How do you cover a protein surface that is part grease and part charge? The site on this target, an Imm33 domain-containing immunity protein from Ornithinimicrobium, combines strands rich in aromatic and aliphatic side chains with loops bearing acidic ones. A binder has to bury the former without stranding the latter away from water.

The target, which may be one domain of the protein: MELDAARVARIYGSPLHLPDPSEMLGLAQDAREEAWPLNGLRHRPEGGACGWFVWAGEELSADPDFFRPVHVGHLATRCPSVLPYLGLAPGWRFLIAPGYEDVWCDPSLLSPVVRRW

The starting design, an 83-residue minibinder: MERRARLFREALEALREMVRDAFVRRALRYWLEQEFARRGPEEAEEIRRELMERGERLAREAEEALEVILRQLRRLGFRGAEQ

Predicted complex (target, then binder):
């Protein structure tokens, strides 16, 4: 998995920022392997959290219970397909499904007062 | 085949004009590809109508969700953003 993360970061031109398996991330309750598409965005790491938020489908909900805390290591059993993308640096996002890969940098994640297209 | 491709491109242009949020636009493009692959070109108008209805709702929800995500980052036991 670490080799795959280095490859993804290199392909898209992101610095490699591997999270520690013990760090926390936000996982949507319905996010799991086969709940395509699987999506992620990464804020700057804070404390024991790596900055990732991962969810499934086309909806990103404002429900305060939409994301729950999980350890990065837990994703290996829930949705292993996202693991190669977790090494992307803060500001990066992905949307993946079988045969479908969309990875991009969203600088607005790094600056709360600036929005980007 | 040419008709399907044309109808798909027209729907993509409508999506780009309607939705500025990068995730919502990309998620609906994926959804659109799946629907056009699964349904026939004669359903293109219906698919486009569904796209417009979904796009407006999802764009509003995405704006609100970003605020929630920032609060969730803090709740995950995060120590300030200065590190």
């Amino acid at each position: 998995m670490e080799l795959d993360a280095a490859r993804v970061a290199r392909i898209y031109g992101s610095p490699l920022h591997l999270p520690d398996p013990s760090e926390m991330l936000g996982l949507a309750q319905d996010a799991r392997e086969e709940a395509w598409p699987l999506n992620g965005l990464r804020h700057r790491p804070e404390g024991g959290a790596c900055g990732w938020f991962v969810w499934a489908g086309e909806e990103l909900s404002a429900d305060p219970d939409f994301f729950r805390p999980v350890h990065v290591g837990h994703l290996a059993t829930r949705c292993p397909s996202v693991l190669p993308y977790l090494g992307l640096a803060p500001g990066w996002r992905f949307l993946i499904a079988p045969g479908y890969e969309d990875v991009w940098c969203d600088p607005s994640l790094l600056s709360p007062v600036v929005r980007r297209w | 085949m040419e008709r399907r491709a044309r109808l798909f491109r027209e729907a993509l242009e409508a999506l780009r004009e309607m939705v500025r949020d990068a995730f919502v636009r990309r998620a609906l493009r994926y959804w659109l590809e799946q629907e056009f692959a699964r349904r026939g070109p004669e359903e293109a108008e219906e698919i486009r109508r569904e796209l417009m209805e979904r796009g407006e709702r999802l764009a509003r929800e995405a704006e609100e969700a970003l605020e929630v995500i920032l609060r969730q980052l803090r709740r995950l036991g995060f120590r300030g953003a200065e590190q």

All structures and outcomes here come from computation, not from experiment.

The binder meets the site with two helices. Helix 2 lies against the target's Trp55, Tyr100 and Trp104, helix 3 runs across the target's Leu60 and Phe53, and both touch the target's Glu58. Each step changes binder residues in the working design, meaning the best one so far.

## Step 1: Positions 25 and 54

With Arg25Lys + Arg54Leu installed, the binder is predicted to prove far inferior, and it has no reliable docked structure. Binder Arg25 has no lasting contact to lose, but Arg54 forms a salt bridge with target Glu58. Leucine cannot pair with a carboxylate, which makes it the likelier cause. The starting design stays.

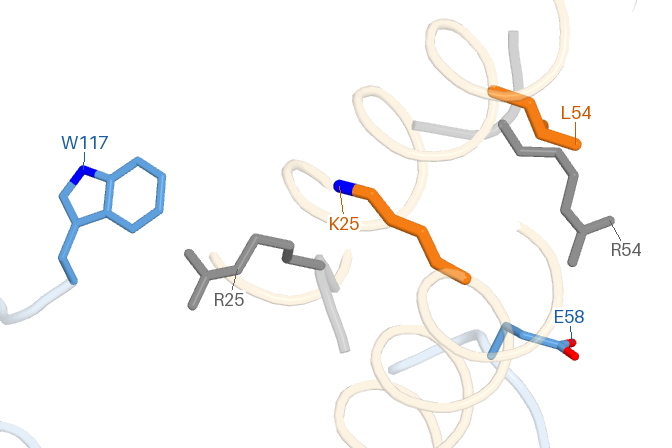
Arg54Leu and Arg25Lys, overlaid on the earlier pose with target Glu58 and Trp117, with old side chains gray, new ones orange and target residues blue. Each close-up shows one of several predicted models, with close polar atoms joined by dashes; the description keeps to bonds found in a majority of the models.

## Step 2: Positions 23, 30 and 58

The Phe23Leu + Tyr30Phe + Leu58Arg variant's predicted affinity sinks far below the working design's. Binder Phe23 sits against target Asn39 and Trp55, Tyr30 against target Pro37 and Tyr100, and Leu58 against target Glu58 and Glu59. Arginine looks a natural partner for those acids, but no credible complex emerges, and the three changes cannot be separated.

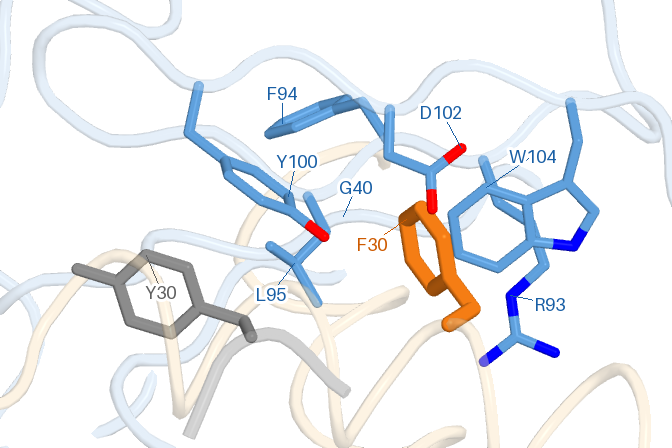
Tyr30Phe, overlaid on the earlier pose with target Leu95, Tyr100 and Trp104.

## Step 3: Positions 63 and 65

Incorporating Glu63Asn + Ala65Ser is expected to reduce affinity sharply, leaving the binding mode uncertain. Binder Glu63 only grazes target Arg115, while Ala65 rests on target Leu60 and Ser61. A hydroxyl may be unwelcome in that close fit, and both new residues are poorer helix formers.

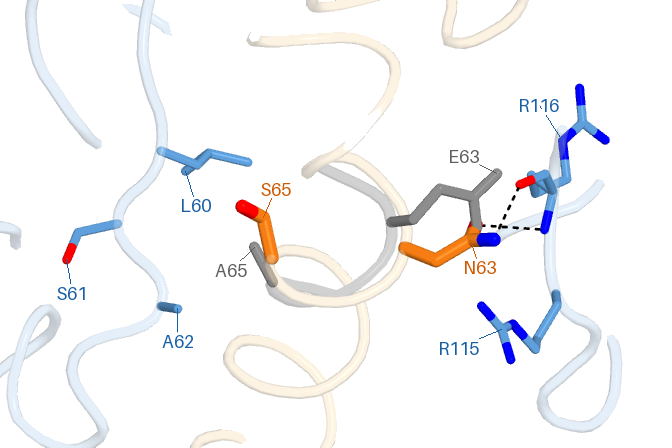
Ala65Ser and Glu63Asn with target Leu60, Ser61, Ala62 and Arg115.

## Step 4: Positions 26 and 33

Next to the working design, the Arg26Tyr + Glu33Arg variant is predicted to bind much worse and finds no dependable pose. Binder Glu33 merely brushes target Tyr100. Arg26 does more, lying against target Trp104 and forming a salt bridge with target Asp102. Tyrosine offers a flat surface but no positive charge, which may be the problem.

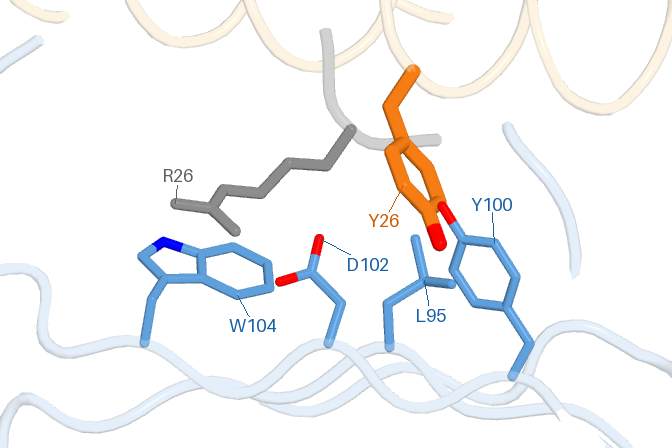
Arg26Tyr, overlaid on the earlier pose with target Asp102 and Trp104.

## Step 5: Positions 20, 63 and 73

Consider Arg20Met + Glu63Ile + Leu73Asp, which greatly worsens modelled binding and yields no trustworthy complex. Binder positions 20 and 63 have little contact with the target, whereas Leu73 nestles among target His43, Glu46 and Phe53. Aspartate there would put a negative charge beside an aromatic ring and another acid, a plausible reason for the loss.

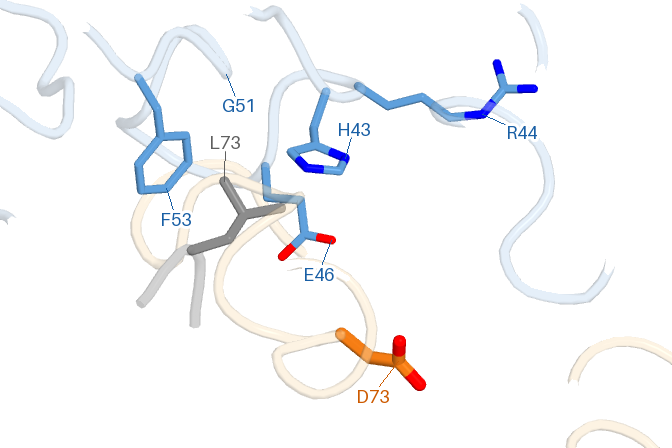
Leu73Asp, overlaid on the earlier pose with target His43, Glu46 and Phe53.

## Step 6: Positions 26, 29 and 33

If Arg26Leu + Arg29Tyr + Glu33Lys goes ahead, the working design is predicted to remain much the better binder. The variant cannot be placed with confidence. Binder positions 29 and 33 only skim target Tyr100, so suspicion again falls on losing Arg26's salt bridge to target Asp102, although step 4 also changed position 33.

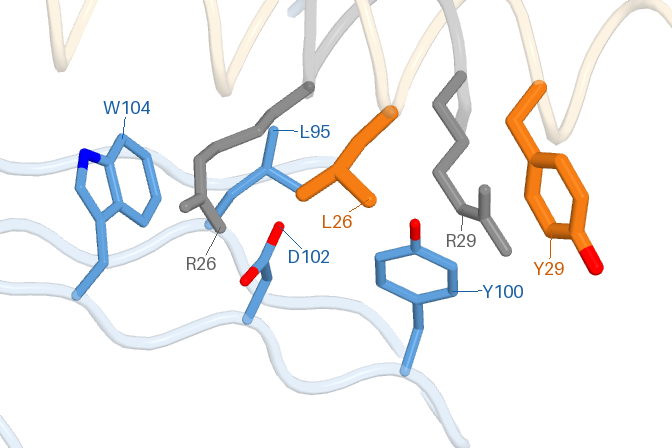
Arg26Leu and Arg29Tyr, overlaid on the earlier pose with target Tyr100, Asp102 and Trp104.

## Step 7: Positions 23, 65 and 71

With Phe23Gln + Ala65Gly + Arg71Glu installed, the binder is predicted to prove far superior. Phenylalanine could only pack, but binder Gln23 hydrogen-bonds to target Asn39 and the backbone of target Phe94 while lying against target Trp55, Arg93 and Trp104. Its amide seems to satisfy polar groups tucked among the rings.

Nearby, binder Asp21 gains a salt bridge with target Arg93, Ala22 meets target Trp104, and Leu28 reaches target Glu58. Binder Gly65 makes lighter contact than alanine did, and position 71 still has no lasting partner. Gln23 is the most persuasive explanation, though it is not tested alone. All three changes enter the working design.

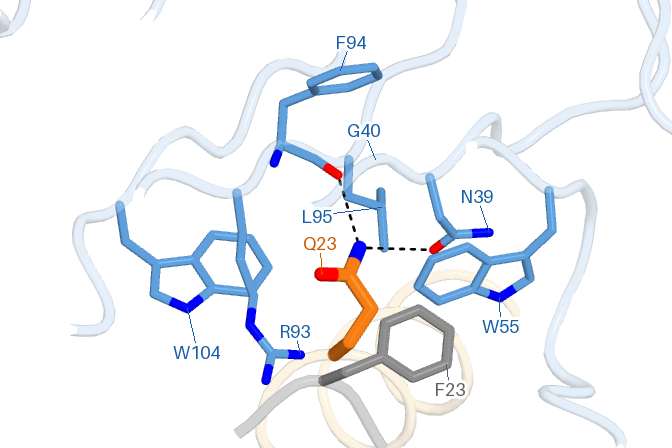
Phe23Gln with target Asn39, Trp55, Arg93, Phe94 and Trp104.

## Step 8: Positions 23, 68 and 69

The Gln23Tyr + Val68Pro + Ile69Val variant's computed affinity falls far below the working design's, with no convincing pose. Tyrosine removes the binder's amide at 23. Proline is likely to distort helix 3 where Val68 touches target Ala62, and valine shortens the side chain that reaches target Leu41, Phe53, Leu60 and Phe67. Any of these could matter.

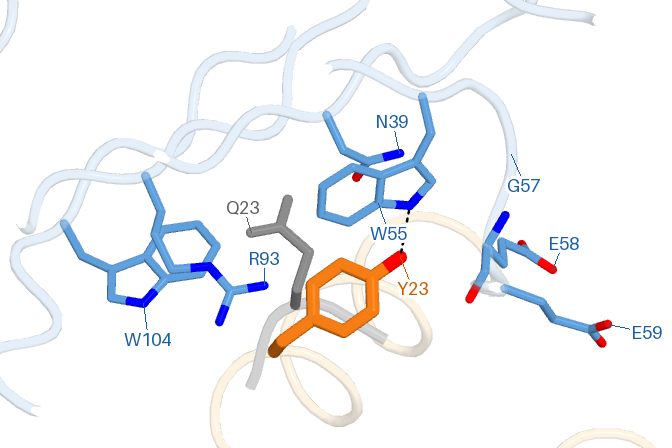
Gln23Tyr with target Asn39, Trp55, Arg93 and Trp104.

## Step 9: Positions 22, 27 and 68

Incorporating Ala22Glu + Ala27Gln + Val68Ala is expected to reduce affinity. Binder position 22 still touches target Trp104, while Ala68 loses the packing against target Ala62. Binder Gln27 keeps alanine's contact with target Glu58 and adds hydrogen bonds to target Asn39 and the backbone of target Gly57.

However, the binder shifts. Its Asp21 loses target Arg93, and its Gln23 loses the bond to target Phe94, though it gains one to Arg93. The new bonds apparently do not repay the old.

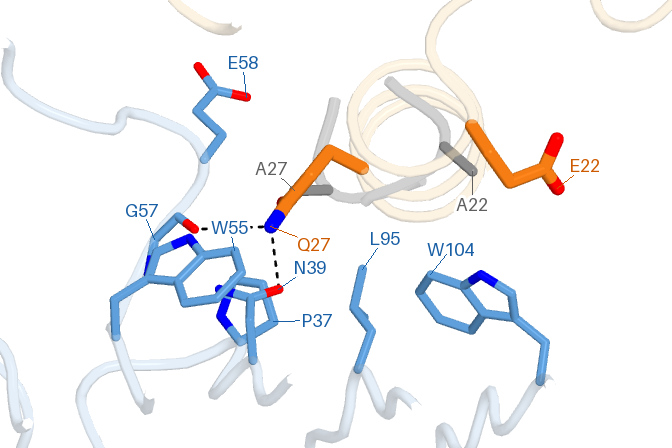
Ala27Gln and Ala22Glu with target Asn39, Gly57, Glu58 and Trp104.

## Step 10: Positions 70, 73 and 80

Next to the working design, the Leu70Gln + Leu73Tyr + Gly80His variant is predicted to bind worse. Binder Tyr73 keeps leucine's partners and adds hydrogen bonds to the backbone of target Arg44 and Glu46. But binder position 70 trades target His43 for Val113, and His80 finds no partner. Binder Gln72 also loses target Phe53, and Leu76 loses target Leu25, so the larger ring may disturb its neighbors' fit.

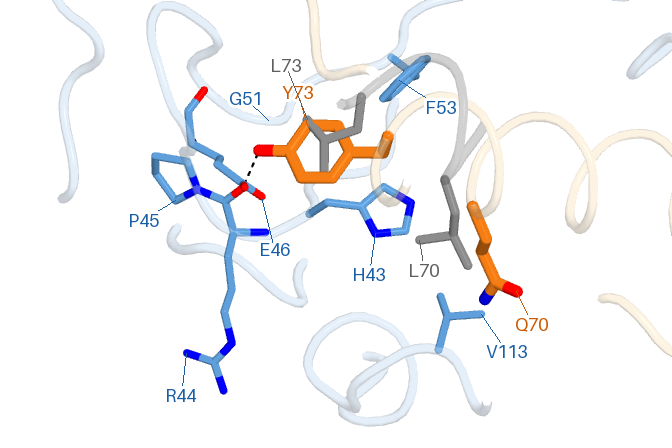
Leu73Tyr and Leu70Gln with target His43, Arg44, Glu46, Phe53 and Val113.

## Step 11: Positions 27, 72 and 73

Consider Ala27Gln + Gln72Met + Leu73Val, which worsens predicted binding by a wide margin. Binder Gln27 bonds as before, the pose moves again, and binder Asp21 loses its salt bridge. Binder Met72 touches target Phe67 but gives up glutamine's contact with target Phe53 and its hydrogen bond to the backbone of target Pro64. The shorter binder Val73 no longer reaches target Glu46.

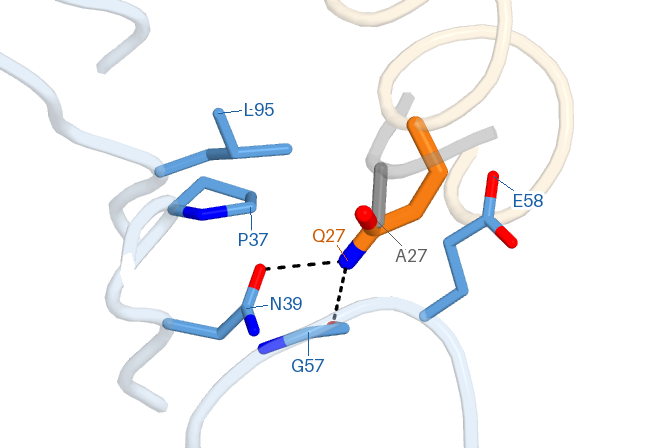
Ala27Gln with target Asn39, Gly57, Glu58 and Leu95.

## Step 12: Positions 23 and 80

If Gln23Glu + Gly80Asn goes ahead, the working design is expected to stay far ahead, and the variant's placement is unresolved. Binder Gly80 is peripheral, just brushing target Gly48. Glutamate at 23 has glutamine's shape, but it is charged and cannot donate a hydrogen bond. That suggests the site around target Asn39 and Phe94 needs the neutral amide.

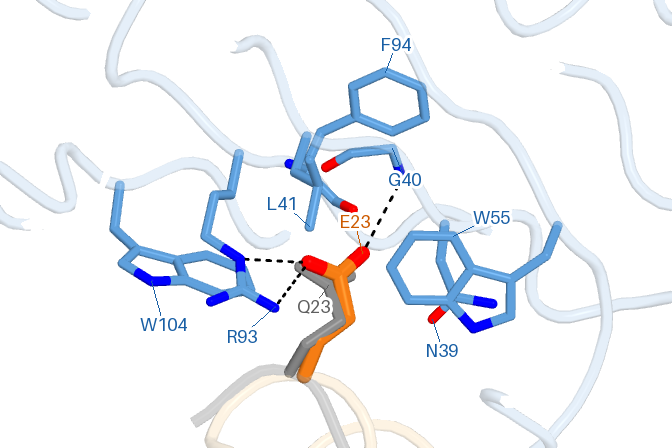
Gln23Glu with target Asn39, Trp55, Arg93 and Phe94.

## Step 13: Positions 74 and 79

With Arg74Glu + Arg79Pro installed, the binder is predicted to prove superior. The direct contacts don't explain it: binder position 74 only grazes target Glu46 either way, and Pro79 loses arginine's contact with target Pro69.

The gains lie elsewhere, as binder Phe78 settles against target Glu46 and Gly47, and binder Glu61 against target Glu59. Proline may stiffen the binder's tail in a useful shape. Both changes are carried forward.

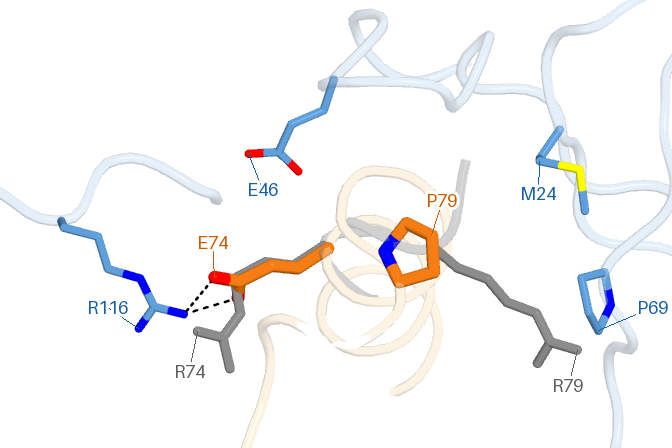
Arg74Glu and Arg79Pro with target Met24, Glu46, Pro69 and Arg116.

## Step 14: Positions 27, 34 and 73

The Ala27Gln + Gln34Arg + Leu73Ala variant's modelled affinity drops far below the working design's. Binder position 34 stays clear of the target, and Ala73 falls short of target Glu46. Binder Gln27 again bonds to target Asn39, while binder Asp21, Ala22 and Gln23 lose their salt bridge or packing with target Arg93, Trp104 and Asn39, respectively.

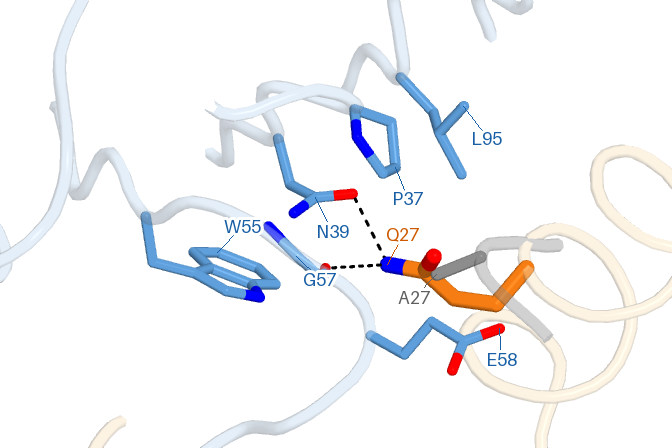
Ala27Gln with target Asn39, Trp55, Gly57 and Glu58.

## Step 15: Positions 21 and 61

Incorporating Asp21Pro + Glu61Gly is predicted to reduce affinity greatly. Proline removes the binder's salt bridge to target Arg93, and binder Ala22 and Gln23 lose packing too. Binder Glu61 might look dispensable because it sits near the like-charged target Glu59. Yet it hydrogen-bonds to target Ser61 and the backbone of target Ala62, whereas glycine just skims target Leu60. Either loss could be responsible.

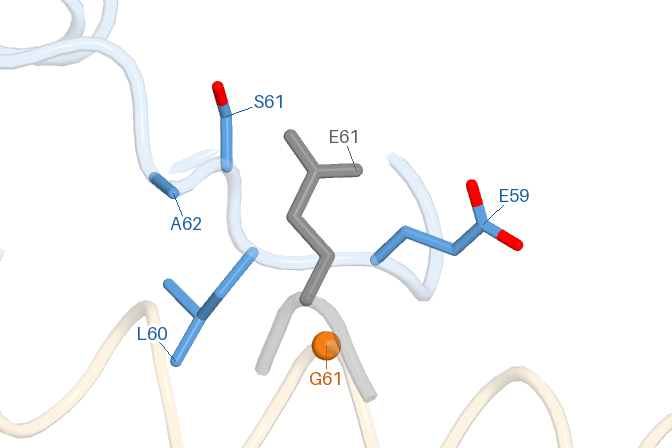
Glu61Gly with target Glu59, Leu60, Ser61 and Ala62.

## Step 16: Positions 73 and 82

Next to the working design, the Leu73Ala + Glu82Arg variant is expected to bind worse. Binder position 82 has no lasting contact in either form, which points toward position 73. Alanine still touches target His43 and Phe53 but not Glu46. Binder Leu70 also loses target His43 and binder Arg26 loses its salt bridge, suggesting that leucine helps seat the whole binder.

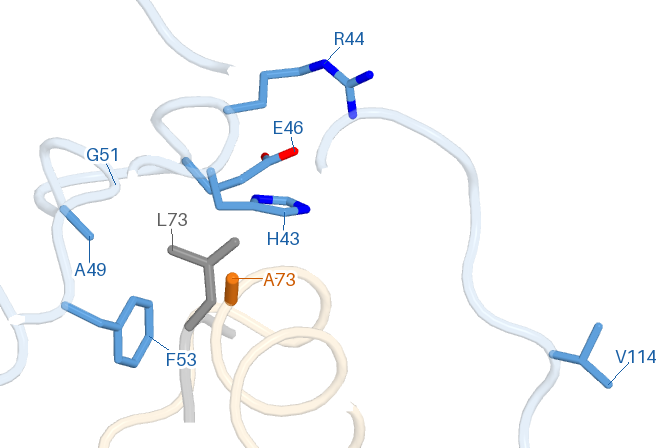
Leu73Ala with target His43, Glu46 and Phe53.

## Step 17: Positions 27 and 67

Consider Ala27Gln + Glu67Arg, which sharply worsens computed binding. Binder position 67 has no lasting target contact, making this the clearest view of Gln27. Its bonds to target Asn39 and Gly57 return, as do the losses at binder Asp21, Ala22 and Gln23. The two glutamines may be competing for the space around target Asn39.

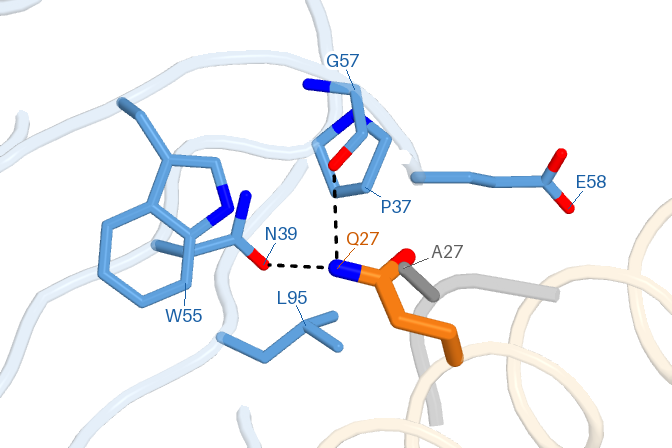
Ala27Gln with target Pro37, Asn39, Gly57 and Glu58.

## Step 18: Positions 30, 33 and 74

If Tyr30Gln + Glu33Leu + Glu74Trp goes ahead, the working design is predicted to be by far the better binder, and the variant has no reliable pose. Binder positions 33 and 74 lie at the fringe. Tyr30 covers target Pro37, Ala97 and Tyr100, a nonpolar patch that glutamine probably fills poorly. Since the phenylalanine variant in step 2 also lost, a ring alone may not suffice.

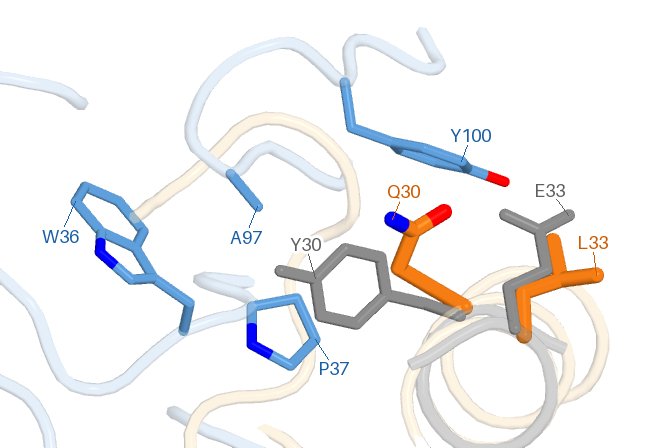
Tyr30Gln and Glu33Leu, overlaid on the earlier pose with target Trp36, Pro37, Ala97 and Tyr100.

## What this target wants

The best design is the one from step 13, carrying Phe23Gln + Ala65Gly + Arg71Glu + Arg74Glu + Arg79Pro. Its interface is modelled with confidence, and it is predicted to bind far better than the start.

Its sequence: MERRARLFREALEALREMVRDAQVRRALRYWLEQEFARRGPEEAEEIRRELMERGERLAREAEEGLEVILEQLERLGFPGAEQ

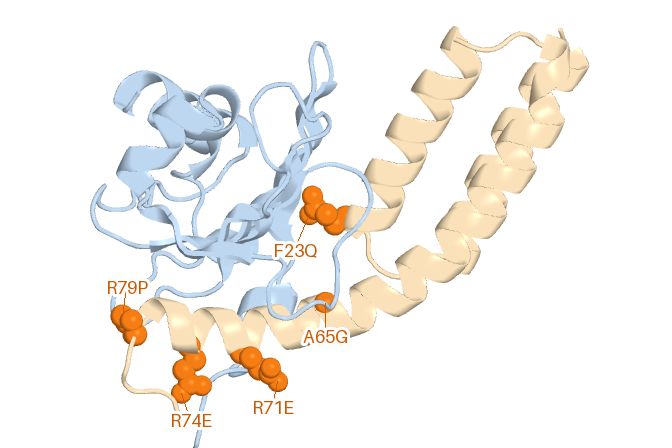
The final complex, with the target pale blue, the binder pale orange and side chains that differ from the start as orange spheres.

Because the changes came in groups, the lesson for any one position is an inference. On the binder's helix 2, the predictions favor a neutral amide at 23 to bond with target Asn39 and Phe94, a small residue at 27 to leave it room, and tyrosine at 30 over target Pro37 and Tyr100. They also favor keeping the charge pairs: binder Asp21 with target Arg93, binder Arg26 with target Asp102, and binder Arg54 with target Glu58.

On helix 3, they favor aliphatic side chains at binder positions 69, 73 and 76 around target Phe53, with leucine at 73 ahead of the smaller, aromatic and acidic alternatives tried. Binder Glu61 and Gln72 supply hydrogen bonds to the target loop running from Ser61 to Pro64.

The predictions argue against an acid at binder position 23 or 73, removing the salt bridges, and adding hydrogen bonds at the expense of a neighbor's fit, as glutamine at 27 appears to do.